# Shaping a nanobody against 5-formyltetrahydrofolate cyclo-ligase

The nanobody covers two helical stretches and neighbouring loops of 5-formyltetrahydrofolate cyclo-ligase from Alphaproteobacteria. One stretch is rich in charges, and the other is largely nonpolar. All structures and binding effects described here are computed, not measured.

Target: MSEAAAKASLRSLLAQRRSALDPAWRKQASLRLAEQASGLPAPRHGGVVAGYLPIGEEIDPWPLIGVLTGAQCPVAAPVVVGKGRPLEFRILREGEPLEAGVMGTRHPAAGAPVVEPDFLIVPLLGFDRQGYRLGYGGGFYDRTLARLRRQRAIVAAGVAFDEQEVDSLPRGAHDERLDWIVTPTRLLAMSDM

Starting nanobody: QVQLVESGGGLVQAGGSLRLSCAASGYTDSIALMGWFRQAPGKEREGVAAMILPDDGKLYADSVKGRFTISRDKGKNTVYLQMDSLKPEDTATYYCAALARDENRLYKWHWGQGTQVTVSS

Predicted structure:
Amino acid sequence: MSEAAAKASLRSLLAQRRSALDPAWRKQASLRLAEQASGLPAPRHGGVVAGYLPIGEEIDPWPLIGVLTGAQCPVAAPVVVGKGRPLEFRILREGEPLEAGVMGTRHPAAGAPVVEPDFLIVPLLGFDRQGYRLGYGGGFYDRTLARLRRQRAIVAAGVAFDEQEVDSLPRGAHDERLDWIVTPTRLLAMSDM
Amino acid sequence: QVQLVESGGGLVQAGGSLRLSCAASGYTDSIALMGWFRQAPGKEREGVAAMILPDDGKLYADSVKGRFTISRDKGKNTVYLQMDSLKPEDTATYYCAALARDENRLYKWHWGQGTQVTVSS
């Protein structure tokens, strides 16, 4: 089976697994992520923490981000700026409306400051204990992490329900490894070899 | 739209105790977390303790673990911070804070006016 076919099959399985979760638990689990904040590296003073604006049944990272930053770090959200391109990140400002983006996403308006985050909370459909994630197929975070890592030290933390774990993910040459995986019940440091 | 009123600060000798309280009003159903931050003069505001609602998950700064206890009055939107074995280093303005969800599914901090805690040696 090709890497692409294996990933497509896993995406379907993992999407079904996530949809099978109790909706009340999905909401509660997003709040439970926040309990893991003290075990993560502190964001750099003056650094930008990027989250994502959850769509559909994605776990909501924003309670965790709120605790992690303590209102002391700017927060940003990703913008898809073109097929095959790394994500752009724009500051989230209180009271400013969000614009519709591709694939049902929302993002800060074009007038919001563009920034380079050094702490990223990353969405995923699946993860393994080696620190790899299965995304939605666009490659945006792999390109983004690769670009940012060439320029600066960053923390990339994936967030997930516990049920999104698999034993081993198919890997391509350009798949970027996460530094951390955070679930409602676990904080996994991927630096362990 | 979330309003926070704290009380219970004051002057106490080292080794003593104080209990802070914070009542939330307004759109309290949007609150995911209530807790306490503190700020000493010339220092940055830092987190002290928090309670994740509704299941009462608890978070503590390392500097206060074992000495401070957060609790709440179920049925009311009131949280308490019991501060025991107080040290001069605990002297600060203590702010009640709530992390609440807005219409964009983003969480924002809301703050009380602050209450002074002074621990004399």
């Amino acid at each position: 089976m090709s890497e692409a076919a294996a990933k497509a099959s896993l995406r379907s399985l993992l999407a079904q697994r996530r949809s099978a979760l109790d909706p009340a638990w999905r909401k509660q689990a997003s709040l439970r992520l926040a309990e893991q904040a003290s075990g993560l590296p502190a964001p750099r003073h003056g650094g930008v923490v990027a989250g994502y604006l959850p769509i559909g049944e994605e776990i909501d990272p924003w309670p965790l981000i709120g605790v992690l930053t303590g209102a002391q770090c700017p927060v940003a959200a990703p913008v898809v700026v073109g097929k095959g391109r790394p994500l752009e990140f724009r500051i989230l400002r209180e009271g400013e409306p969000l614009e519709a983006g591709v694939m049902g996403t929302r993002h800060p308006a074009a007038g919001a400051p563009v920034v380079e985050p050094d702490f990223l909370i990353v969405p995923l459909l699946g993860f393994d204990r080696q620190g790899y994630r299965l995304g939605y197929g666009g490659g945006f975070y792999d390109r983004t992490l690769a670009r940012l890592r060439r320029q600066r030290a960053i923390v990339a933390a994936g967030v997930a329900f516990d049920e999104q774990e698999v034993d081993s993910l198919p890997r391509g040459a350009h798949d970027e490894r996460l530094d951390w995986i955070v679930t409602p019940t676990r904080l996994l440091a991927m630096s362990d070899m | 739209q979330v309003q926070l009123v704290e009380s219970g600060g004051g002057l106490v000798q080292a080794g003593g105790s104080l209990r802070l309280s914070c009542a939330a009003s307004g759109y309290t159903d949007s609150i995911a977390l209530m807790g306490w931050f503190r700020q000493a003069p010339g220092k940055e505001r830092e987190g002290v303790a928090a309670m994740i609602l509704p299941d009462d998950g608890k978070l503590y700064a390392d500097s206060v673990k074992g000495r401070f206890t957060i609790s709440r009055d179920k049925g009311k939107n009131t949280v308490y911070l019991q501060m025991d074995s107080l040290k001069p280093e605990d002297t600060a303005t203590y702010y009640c804070a709530a992390l609440a969800r807005d219409e964009n599914r983003l969480y924002k901090w809301h703050w009380g006016q602050g209450t002074q805690v002074t621990v004399s040696s």

Numbering runs sequentially along each chain, with no antibody scheme. Target residues are labelled as such, and all others belong to the binder. Each design modifies the incumbent, the best design so far.

## The binding loops and the target helices

Problem: Evaluate P54I+R101E against the starting design. Neither P54 in CDR2 nor R101 in CDR3 has a steady target contact.

Solution: It probably outperforms the start and becomes the incumbent. I54 packs on target Q28 and L31, while E101 forms a salt bridge with target K27, despite lying near the like-charged target D60. A32 and Y107 also reach target L31. Either substitution could explain the gain.

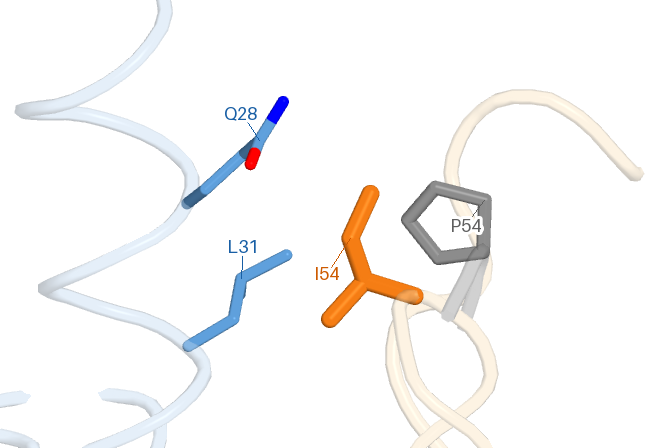
P54I beside target Q28 and L31, with the old side chain gray, the new one orange and target residues blue. Each close-up shows one of several predicted models, with close polar atoms joined by dashes; the discussion ignores those that don't recur across predictions.

Problem: Is A32Y+L99K+Y107G expected to increase affinity? A32 in CDR1 touches target L31. In CDR3, L99 packs on target P63 and G66, and Y107 on target L31, W62 and P63.

Solution: No; a large decrease is expected, and no reliable pose emerges. Losing a ring and placing a charge on a nonpolar patch are plausible causes, as is crowding at position 32.

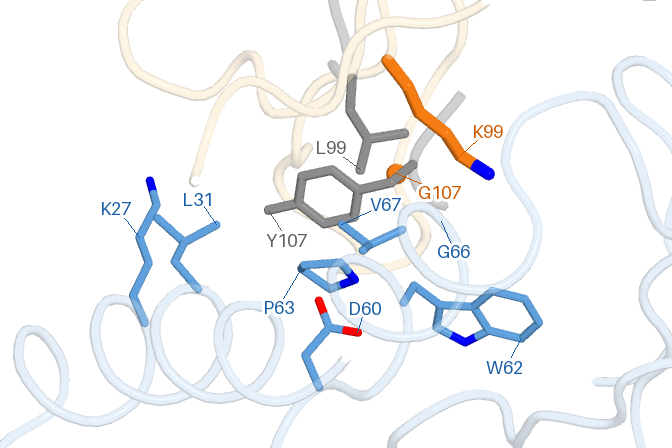
Y107G and L99K near target L31, W62, P63 and G66.

Problem: Characterise the effect of L106P+K108G+W109F in CDR3. L106 packs on target L53, W62 and L92, and K108 on target E94. W109 rests on target G66, G70 and A71 and hydrogen-bonds to that G66 backbone.

Solution: Strongly unfavourable in the prediction, with no dependable placement. Phenylalanine lacks tryptophan's hydrogen-bond donor, and proline and glycine may also disturb the loop.

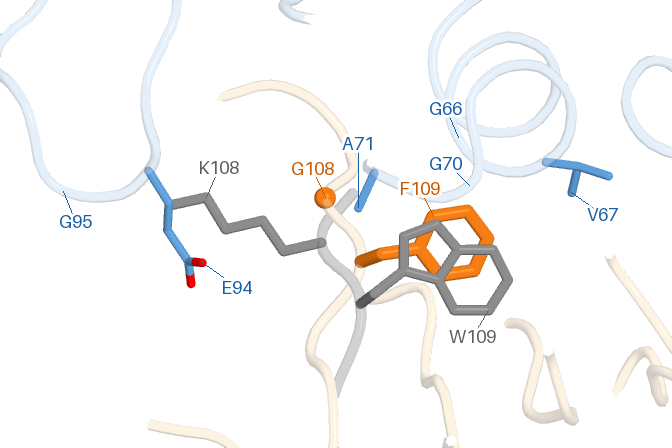
W109F and K108G near target G66, G70, A71 and E94.

Problem: Is predicted binding lower or higher after I52V? This CDR2 isoleucine packs on target A34 and E35.

Solution: Higher, so this becomes the incumbent. V52 touches target L31 and E35, and L33 now reaches target V67. The shorter side chain may let the neighbouring loops settle closer.

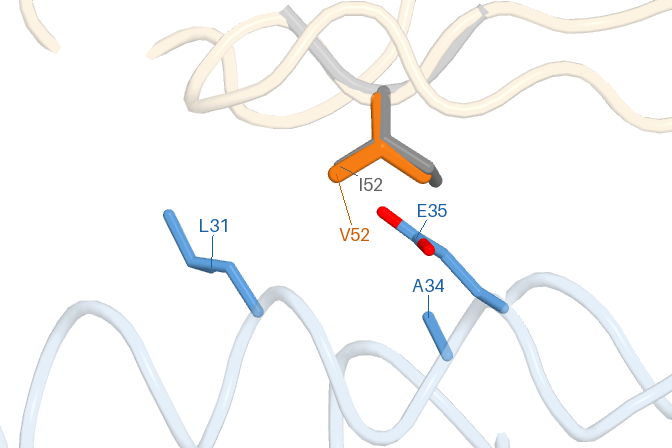
I52V beside target L31, A34 and E35.

Problem: Evaluate I54P+L99K against the incumbent. I54 packs on target Q28 and L31, and L99 on target P63 and G66.

Solution: It probably underperforms by far, and its position is uncertain. The starting design docks with proline at 54, so suspicion falls on burying lysine at 99, although that substitution is not isolated.

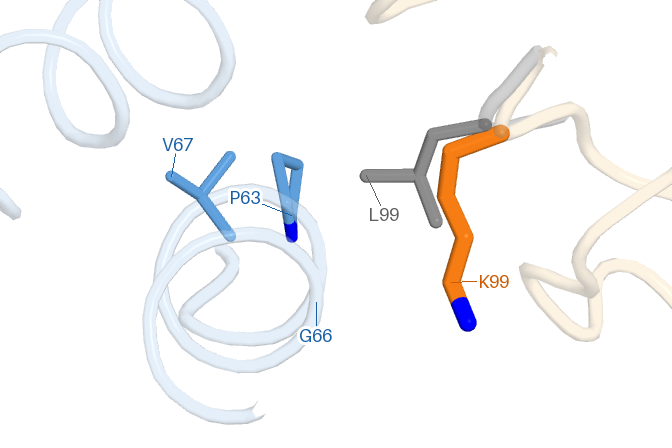
L99K laid onto the earlier pose, near target P63, G66 and V67.

Problem: Is L33F+L106I+Y107P expected to increase affinity? L33 in CDR1 touches target V67, L106 meets target L53, W62 and L92, and Y107 covers target L31, W62 and P63.

Solution: No; a steep decrease is expected, without a credible pose. Proline removes the aromatic surface and constrains the backbone, while phenylalanine may crowd position 33.

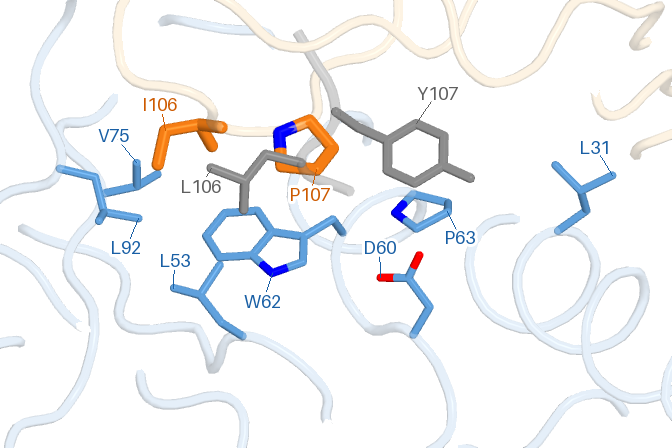
L106I and Y107P near target L31, L53, W62, P63 and L92.

## CDR2 and the CDR3 aromatics

Problem: Characterise the effect of D55E+Y107F. D55 in CDR2 forms a salt bridge with target R32 and lies near target E35. Y107 packs on target L31, W62 and P63.

Solution: Strongly unfavourable for modelled binding. E55 keeps the bridge and hydrogen-bonds to target Q28, but F107 lacks the contact with target L31, and L33 leaves target V67. A small shift may loosen the packing, though these contacts hardly explain so large a loss.

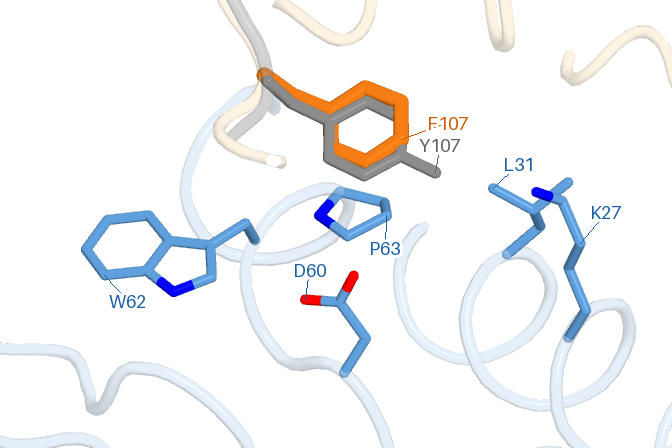
Y107F near target L31, W62 and P63.

Problem: Is predicted binding lower or higher after G57I+L59M+L106S? G57 grazes target E35, L59 packs on it, and L106 contacts target L53, W62 and L92.

Solution: Much lower, with no convincing pose. Serine is probably too small and polar to replace leucine here, but the CDR2 substitutions may contribute.

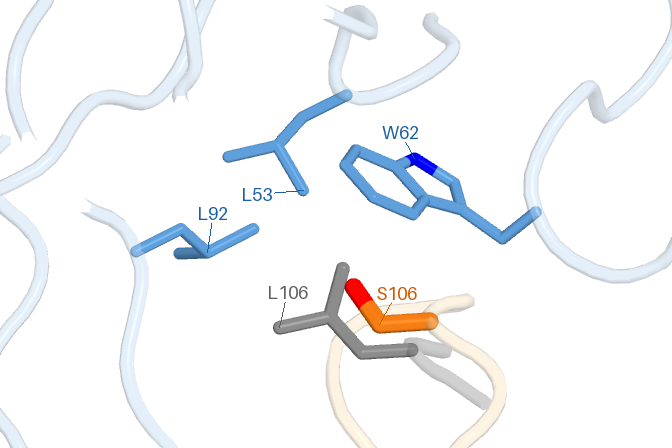
L106S near target L53, W62 and L92.

Problem: Evaluate L99I+Y107F+W109T against the incumbent. L99 touches target P63 and G66, and Y107 target L31, W62 and P63. W109 packs on target G66 and A71, with its backbone hydrogen bond to the former.

Solution: It probably underperforms badly, and the pose is unresolved. Threonine gives up tryptophan's broad face, which is a likely but unproven cause.

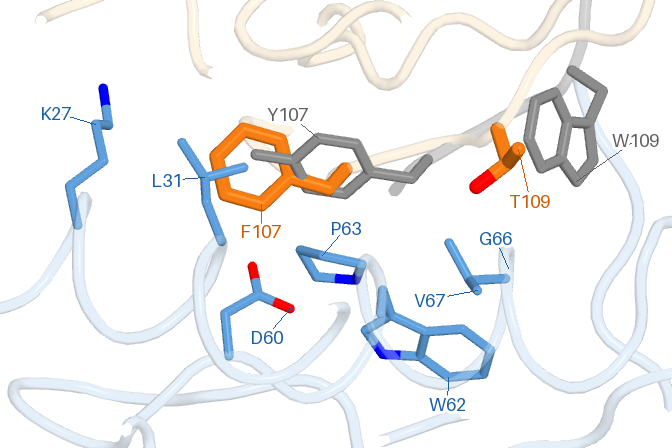
Y107F and W109T near target L31, W62, P63 and G66.

Problem: Is G57T+Y107F expected to increase affinity? G57 only brushes target E35, while Y107 lies on target L31, W62 and P63.

Solution: No; a large decrease is expected, again without a trustworthy pose. Threonine's branching next to the backbone might strain CDR2, but no contacts are available to test this.

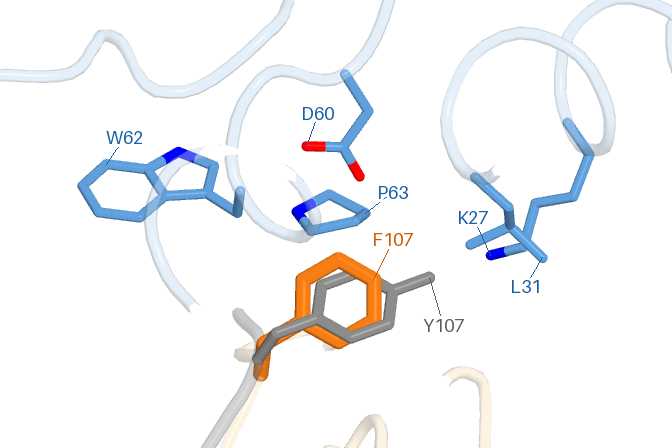
Y107F laid onto the earlier pose, near target L31, W62 and P63.

Problem: Characterise the effect of L33V+G57K+K58P. L33 packs on target V67, G57 grazes target E35, and K58 has no steady contact.

Solution: Favourable: predicted binding improves, and all three substitutions enter the incumbent. V33 keeps target V67, K57 packs on target E35, and P58 makes no lasting contact. V52, I54 and D55 gain contacts with target A34, R32 and E35 respectively, while A32 and L59 lose theirs. Lysine may suit the acidic neighbour and proline may stiffen the loop, but their shares cannot be separated.

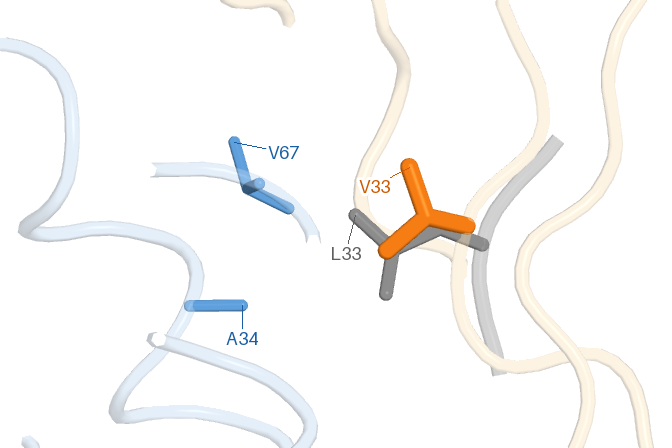
L33V beside target A34 and V67.

## Around target L31, E35 and P63

Problem: Is predicted binding lower or higher after Y107F alone? The tyrosine packs on target L31, W62 and P63.

Solution: Neither; it is essentially the same, and the incumbent stays. F107 keeps the same partners, so the hydroxyl appears dispensable. The earlier losses involving Y107F may therefore stem from the accompanying substitutions, although the background has since changed.

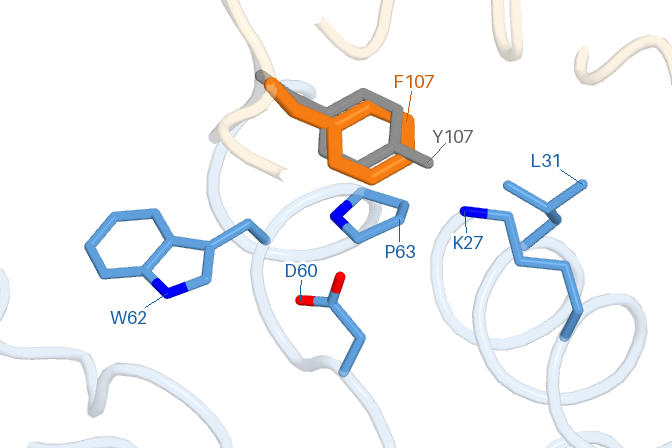
Y107F beside target L31, W62 and P63.

Problem: Evaluate L99V+Y107G against the incumbent. L99 contacts target P63 and G66, and Y107 target L31, W62 and P63.

Solution: It probably falls far short, with no reliable placement. Both substitutions shrink side chains around target P63, likely leaving this patch poorly covered.

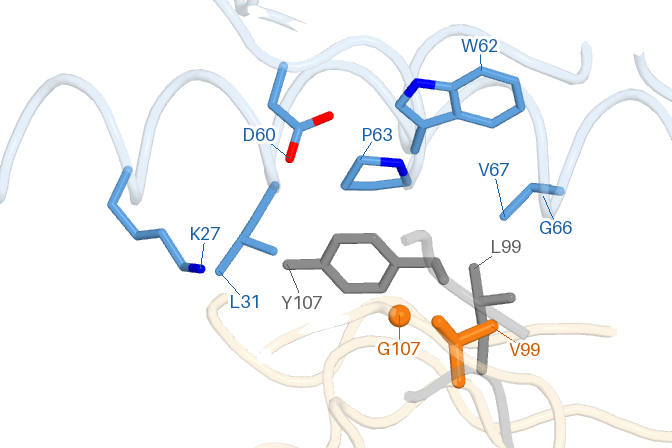
Y107G and L99V laid onto the earlier pose, near target L31, W62, P63 and G66.

Problem: Is V52T+D55R+K57S expected to increase affinity? All three original residues touch target E35. V52 also meets target A34, and D55 forms a salt bridge with target R32.

Solution: No; a decrease is expected. T52 hydrogen-bonds to target E35 but loses target A34, and S57 still touches target E35. R55 bridges to that glutamate but faces the positive target R32. Framework E44 also stops packing on target H45. The new polar bonds apparently do not repay the repulsion and lost packing.

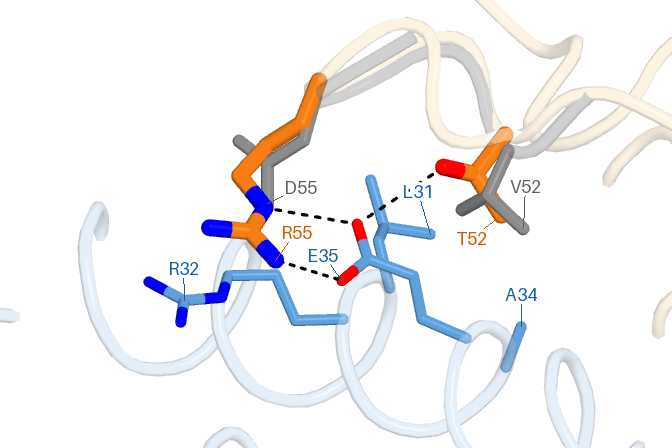
D55R and V52T near target R32, A34 and E35.

Problem: Characterise the effect of V33K+Y107K. V33 packs on target V67, and Y107 on target L31, W62 and P63.

Solution: Strongly unfavourable in the model, which finds no secure pose. Both lysines would meet nonpolar surfaces, where shedding water is probably costly.

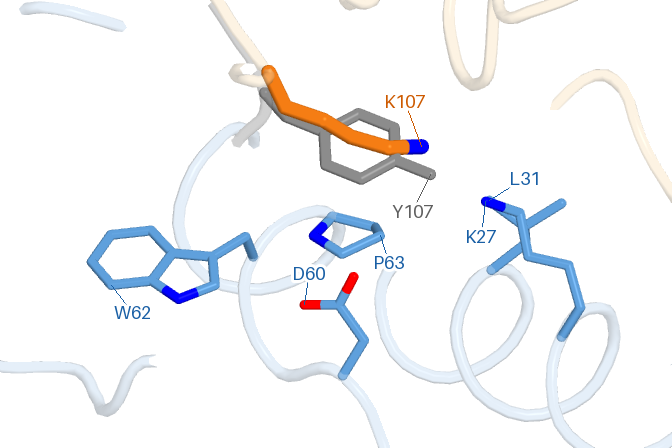
Y107K laid onto the earlier pose, near target L31, W62 and P63.

## The whole interface

The best design carries L33V+I52V+P54I+G57K+K58P+R101E. It is predicted to bind far better than the start, with a confidently modelled interface.

Final nanobody: QVQLVESGGGLVQAGGSLRLSCAASGYTDSIAVMGWFRQAPGKEREGVAAMVLIDDKPLYADSVKGRFTISRDKGKNTVYLQMDSLKPEDTATYYCAALAEDENRLYKWHWGQGTQVTVSS

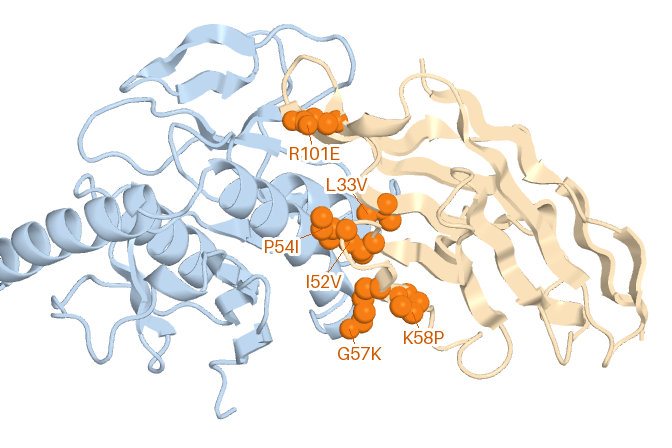
The final complex, with the target pale blue, the binder pale orange and side chains that differ from the start as orange spheres.

The predictions favor a nonpolar CDR3 core: L99 on target P63 and G66, L106 on target W62, tyrosine or phenylalanine at 107, and W109 on target G66 and A71. Every design that alters 99, 106 or 109, or removes the ring at 107, fares far worse, though always with several substitutions at once.

Around that core they favor compact hydrophobic side chains, most clearly valine at 52, along with V33 on target V67 and I54 on target L31. The best design pairs D55 with target R32, E101 with target K27 and K108 with target E94, and sets K57 beside target E35. The predictions argue against lysine on the nonpolar patch, shrinking the core side chains, and trading CDR2 packing and charge pairing for extra polar bonds.